Mutating a minibinder against a NifB/NifX family protein

The target was a NifB/NifX family molybdenum-iron cluster-binding protein from Enterobacterales.

Target sequence: WRSSRIAPASRGESEEPDACLVAVASSGGEVIDCHFGHADRFQIYSLSAAGVVLVNERFAPKYCRGEDDCEPASEDRMAAMLALLADVEAVFCARIGYAPWQKLEQQGIQPCVEGAWQNIADVLGRWWRQRRQARPAGE

Starting binder sequence: QAAAARRAGRITREQVLRFIRIVEGVEPDDDEEKERVRRLVRELKEKVNSDGFGDDQYQELFERLVRKPPPYFREIANYFMRRLARERRRRQ

All structures and outcomes here came from computational prediction, and none was measured in an experiment.

1. Gly25→Met/Arg83→His ranked level with the starting binder, which remained the parent. Position 25, in binder helix 2, kept its backbone hydrogen bond to target Ile96, and methionine added packing against target Val113. In helix 5, histidine gave up arginine's salt bridge to target Glu114 and only grazed target Gln110. The gain and loss may have cancelled, or both may have been minor.

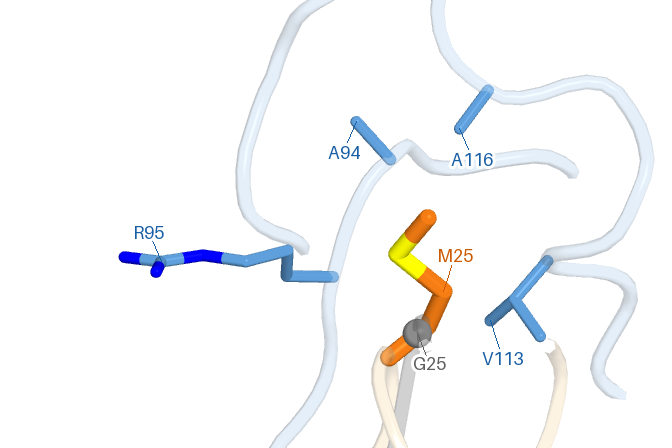
Gly25→Met is shown with the old residue in gray, the new one in orange, and target Ala94, Arg95, Val113 and Ala116 in blue. In every panel, a dashed line is a polar contact in that particular model; only those that persist from model to model count as bonds in the text.

2. Predicted affinity decreased with Arg18→Tyr/Glu27→Trp, and the variant was dropped. In the parent, Arg18 in helix 2 formed a salt bridge with target Glu114, while loop residue Glu27 hydrogen-bonded to target His35 and paired its backbone with target Ile96 and Tyr98. Neither aromatic replacement could be placed reliably, so the structural cause remained uncertain.

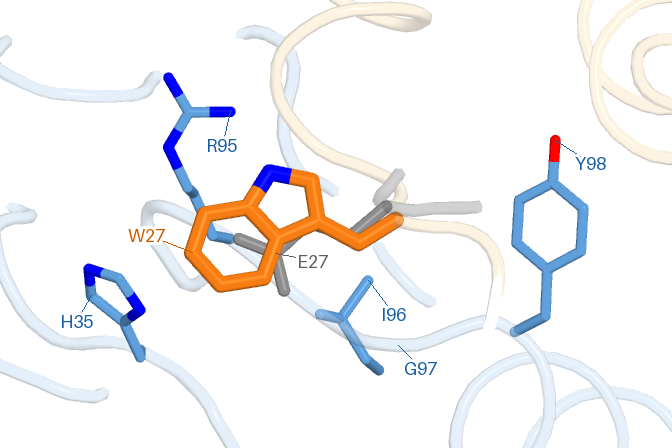
Glu27→Trp is shown with target His35, Arg95, Ile96, Gly97 and Tyr98.

3. Asp29→Glu/Glu87→Asp was computed to be neutral and was not kept. The longer glutamate at loop position 29 reached a hydrogen bond with the backbone of target Ala99, where aspartate had only brushed target Tyr98. Position 87 had no lasting target contact in either form. The extra bond apparently counted for little.

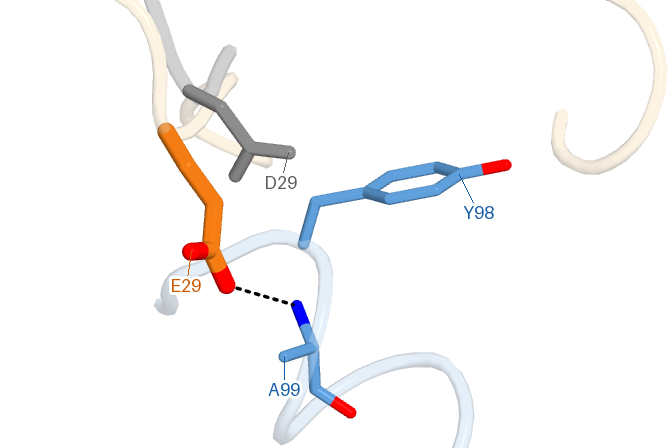
Asp29→Glu appears beside target Tyr98 and Ala99.

4. Val26→Ile/Arg91→Ser was expected to be a stronger binder and became the parent. Like valine, isoleucine at loop position 26 lay against target Tyr98 and Trp101, and its extra carbon plausibly filled the space by these rings better. Position 91 made no stable contact before or after, which points toward Ile26, although the mutations were not tested separately.

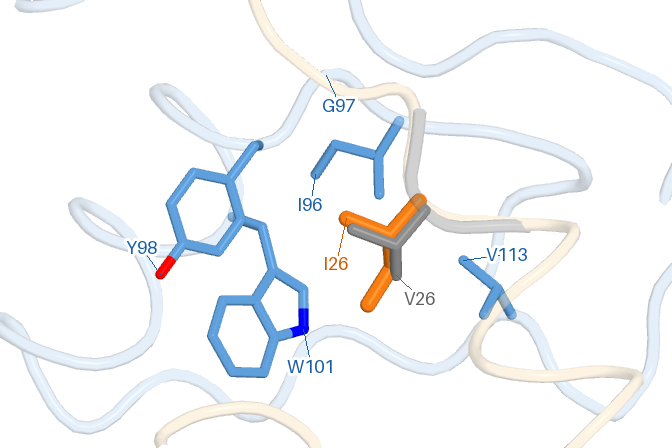
Val26→Ile is drawn among target Ile96, Gly97, Tyr98, Trp101 and Val113.

5. Pro71→Val/Glu75→Val/Ile76→Val, all in helix 5, ranked worse and was discarded. Val75 still packed against target Trp101 but could not make glutamate's hydrogen bond to target Gln102. Val76 lost its packing on that tryptophan, and position 71 stayed marginal. A salt bridge from binder Arg82 to target Glu105 also disappeared. These losses, and valine's modest helix propensity, may all have contributed.

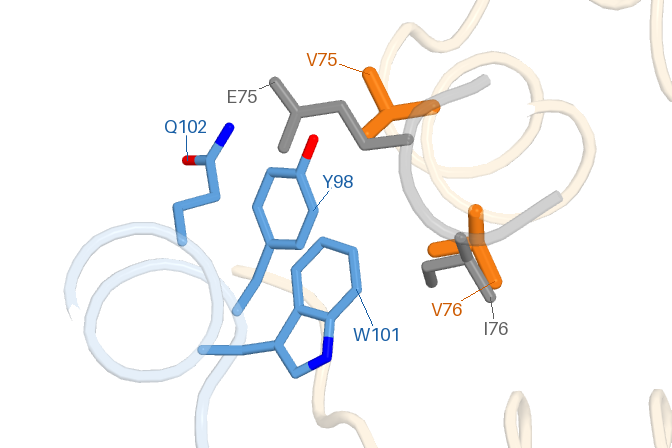
Glu75→Val and Ile76→Val are shown with target Tyr98, Trp101 and Gln102.

6. Glu27→Arg/Pro71→Glu was computed to be unfavorable, so the parent stood. In this parent, Glu27 formed a salt bridge with target Arg95 as well as its bond to target His35. Arginine preserved the backbone pairing but lost both interactions and put a positive charge next to Arg95, making repulsion a likely cause. Position 71 still only skimmed target Tyr98, and binder Arg86 lost its packing on target Ala134.

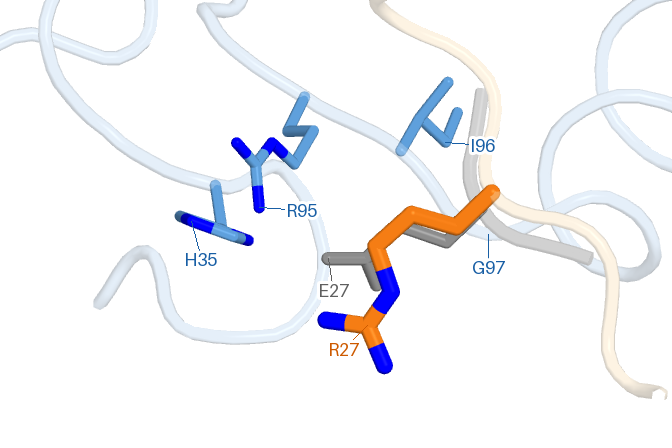
Glu27→Arg appears with target His35, Arg95, Ile96 and Gly97.

7. Tyr72→Leu/Arg83→Lys left predicted affinity about the same and was not adopted. Leucine, in helix 5, took over tyrosine's packing against target Tyr98. Lysine kept the charge at 83 but not the salt bridge to target Glu114. Binder Ile22, Tyr79 and Arg82 also lost interactions, and the contacts do not explain why this cost so little.

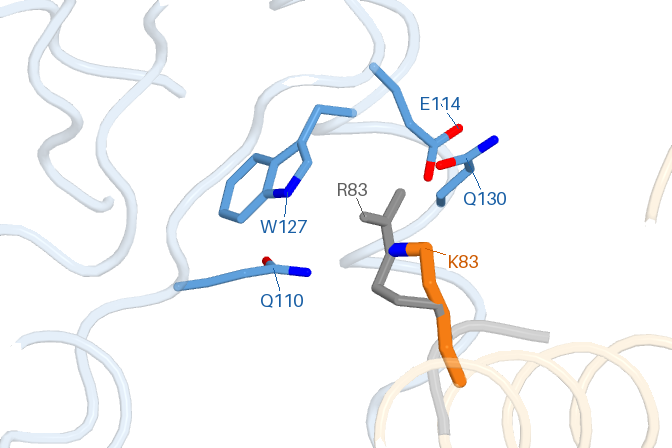
Arg83→Lys is drawn with target Gln110, Glu114, Trp127 and Gln130.

8. Arg21→Leu/Ile76→Lys/Arg86→Asp was expected to be a weaker binder and was set aside. Position 21 in helix 2 was peripheral either way. Lys76 no longer packed on target Trp101, Asp86 left target Ala134, and binder Ile22 lost target Val113. Replacing a hydrophobic partner of the tryptophan with a charged one seems a likely cost, though it was not isolated.

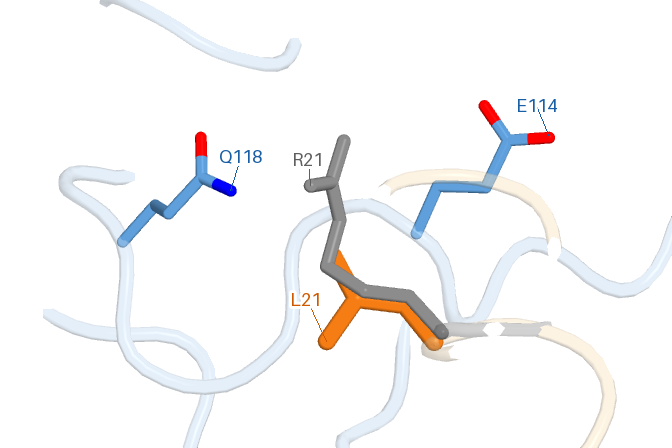
Arg21→Leu is shown alongside target Glu114 and Gln118.

9. With Ala3→Asp/Tyr79→Ala/Arg90→Ala, predicted affinity increased, and all three mutations entered the parent. Tyr79 had packed against target Trp101 and Glu105 and hydrogen-bonded to the backbone of target Pro111, whereas alanine kept only the tryptophan contact. Position 90 still touched target Gln133, position 3 in helix 1 stayed off the interface, and binder Ile22 lost target Val113. The contacts do not explain the gain, though smaller side chains might have let helix 5 settle more comfortably.

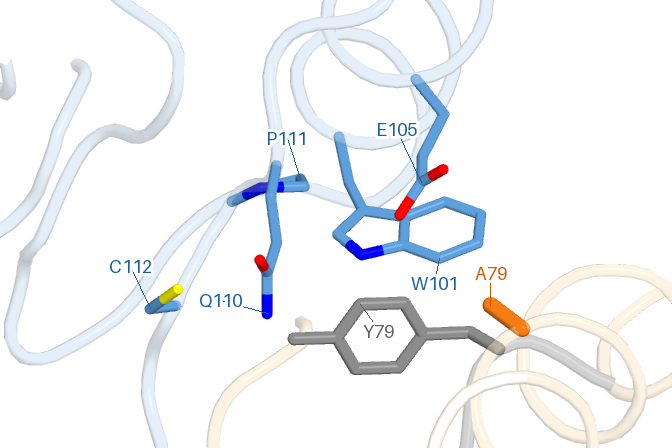
Tyr79→Ala appears with target Trp101, Glu105, Gln110, Pro111 and Cys112.

10. Glu27→Gln/Tyr72→Leu/Glu75→Arg ranked far worse and was rejected. Glutamine, similar in size to glutamate but neutral, held the backbone pairing while losing the links to target His35 and Arg95. Arg75 hydrogen-bonded to target Tyr98 instead of Gln102. Leu72 still packed on that tyrosine, but binder Ile76 no longer did. Since Leu72 had been tolerated in variant 7, the glutamate replacements were the likelier causes.

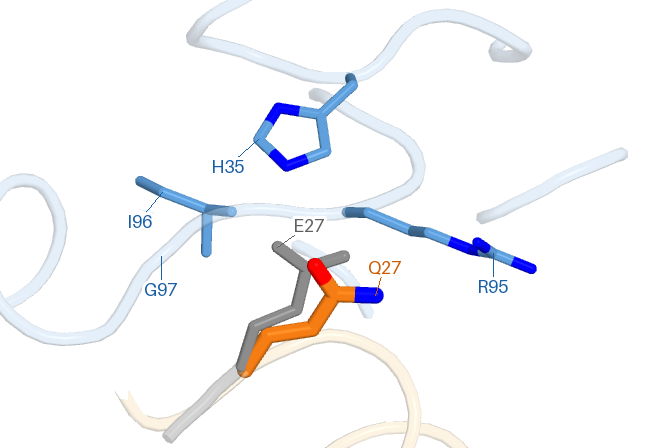
Glu27→Gln is drawn beside target His35, Arg95, Ile96 and Gly97.

11. Arg18→Leu/Ile76→Val ranked about even with the parent, which was retained. Leu18 exchanged the salt bridge to target Glu114 for packing against it, suggesting that this charge pair was dispensable. Val76 kept contact with target Tyr98 and Trp101, so its loss of packing in variant 5 probably depended on the surrounding residues.

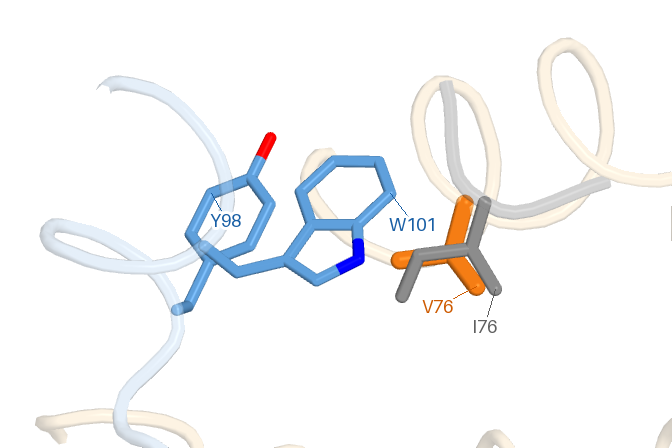
Ile76→Val is shown with target Tyr98 and Trp101.

12. Ile26→Phe/Arg86→His was computed to be strongly unfavorable and went no further. Phe26 added contacts with target Ile96 and Gly97, His86 packed on target Ala134, and binder Arg21 and Ile22 gained packing too. However, binder Glu27 lost its backbone hydrogen bond to target Tyr98, and binder Ile76 lost its packing there. The bulky ring probably pushed the loop out of alignment.

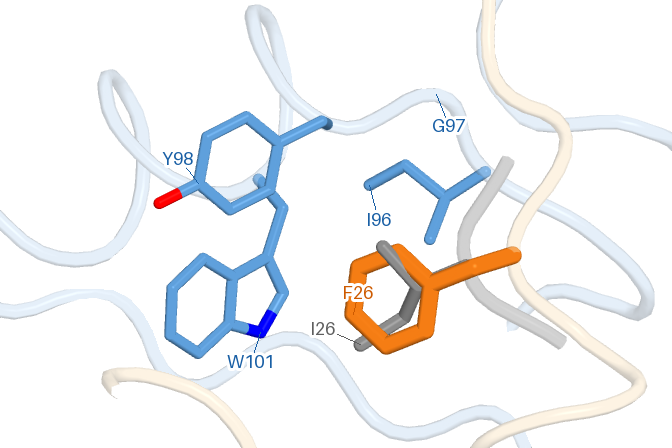
Ile26→Phe appears among target Ile96, Gly97, Tyr98 and Trp101.

13. Glu27→Phe/Ala90→Ser decreased predicted affinity and was not carried forward. Phenylalanine lay against target His35, Arg95, Ile96 and Gly97 with the backbone pairing intact, but it could supply neither glutamate's side-chain hydrogen bond nor its salt bridge. Ser90 kept the contact with target Gln133. Broader packing at 27 seemed a poor substitute for a complementary charge.

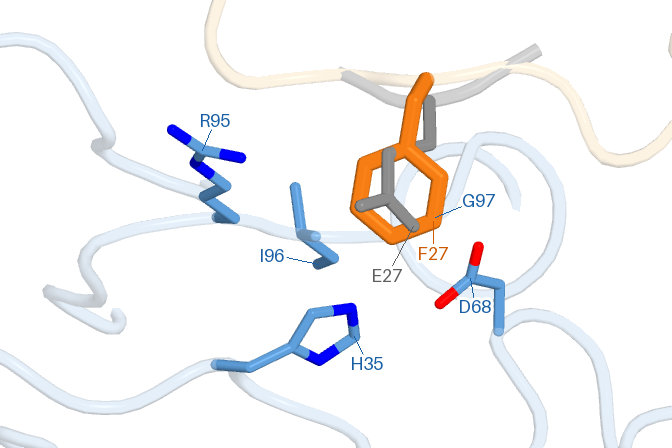
Glu27→Phe is drawn with target His35, Asp68, Arg95, Ile96 and Gly97.

14. For Glu75→His/Ala90→Arg, predicted affinity hardly moved, and the parent stayed. Histidine preserved the hydrogen bond to target Gln102 and the packing on Trp101, and also engaged target Tyr98. Position 75 therefore appeared not to need a negative charge. Arg90 touched target Gln133 just as alanine had.

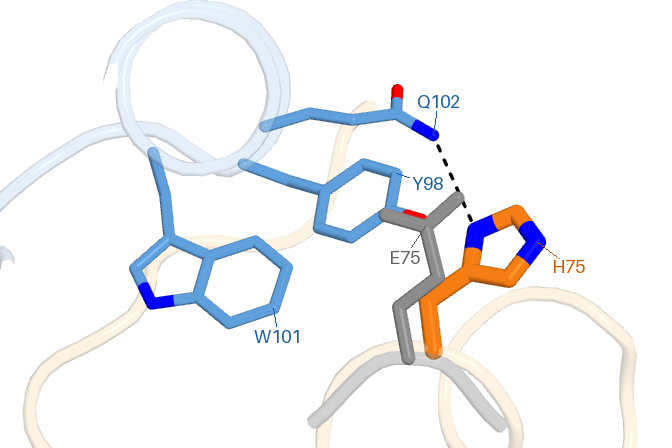
Glu75→His is shown beside target Tyr98, Trp101 and Gln102.

15. Ile26→Met/Asp29→His/Ile76→Leu was expected to be a much weaker binder and was dropped. Met26 added contact with target Ile96, and His29 stayed against target Tyr98, while Leu76 lost that tyrosine. Binder Glu27 lost both its salt bridge to target Arg95 and its backbone bond to target Tyr98. The resemblance to variant 12 suggests that a longer side chain at 26 disturbed the loop, although the other mutations may have shared the blame.

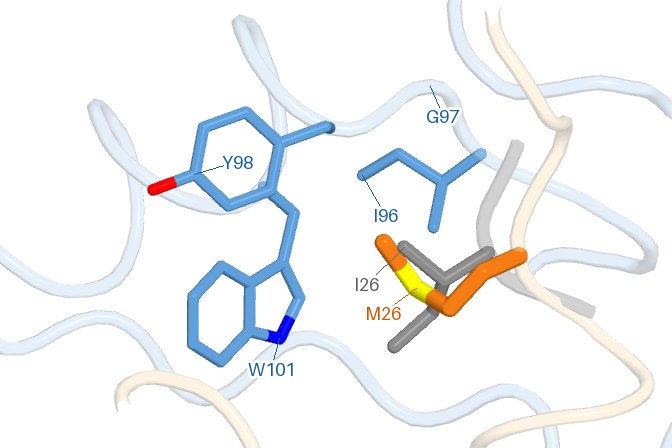
Ile26→Met appears with target Ile96, Gly97, Tyr98 and Trp101.

16. Tyr72→Phe/Arg83→His was computed to be favorable and was kept. Phe72 maintained packing on target Tyr98, although binder Ile76 lost its own. Arg83 had only brushed target Gln110 in this parent, whereas histidine packed against it and hydrogen-bonded to target Glu105. His83 had brought no net gain in variant 1, where it displaced a salt bridge and made no such bond. Its value may thus have depended on context, or Phe72 may have supplied the improvement.

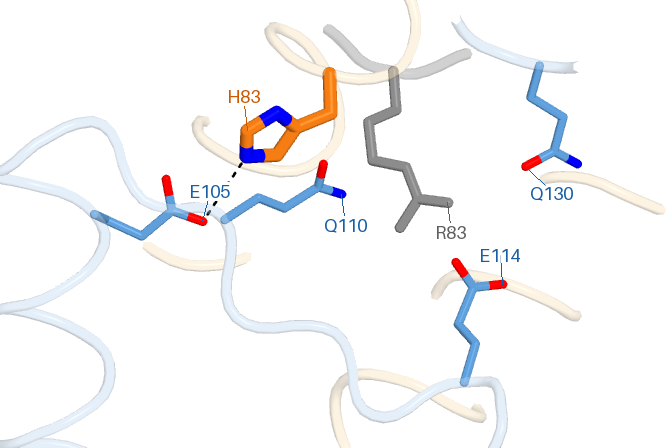
Arg83→His is drawn with target Glu105, Gln110, Glu114 and Gln130.

Variant 16 was the best design overall, ranking far better than the start with a confidently predicted interface. It carried Ala3→Asp/Val26→Ile/Tyr72→Phe/Tyr79→Ala/Arg83→His/Arg90→Ala/Arg91→Ser.

Final binder sequence: QADAARRAGRITREQVLRFIRIVEGIEPDDDEEKERVRRLVRELKEKVNSDGFGDDQYQELFERLVRKPPPFFREIANAFMRHLARERRASQ

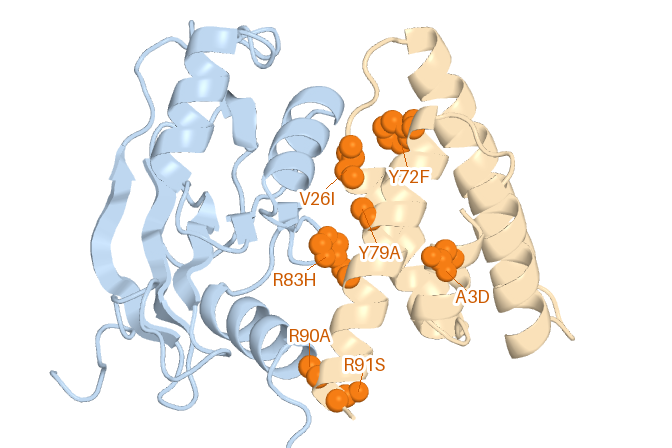
The whole final complex is shown with the target in pale blue, the binder in pale orange, and side chains that differ from the start as orange spheres.

Against this target, the predictions favored a binder whose backbone at positions 25 and 27 pairs with target Ile96 and Tyr98. They preferred glutamate at 27, facing target Arg95, and isoleucine at 26, against target Tyr98 and Trp101. In binder helix 5, the favored arrangement covered those same rings with hydrophobic residues at 72 and 76 and a small one at 79. It also placed hydrogen-bonding side chains at 75 and 83, facing target Gln102 and Glu105 respectively.

The predictions argued against positive, neutral or aromatic replacements for binder Glu27, phenylalanine or methionine at 26, and lysine at 76, though each was tested alongside other mutations. Extra packing did not appear to compensate for disturbing the loop's backbone pairing or its salt bridge.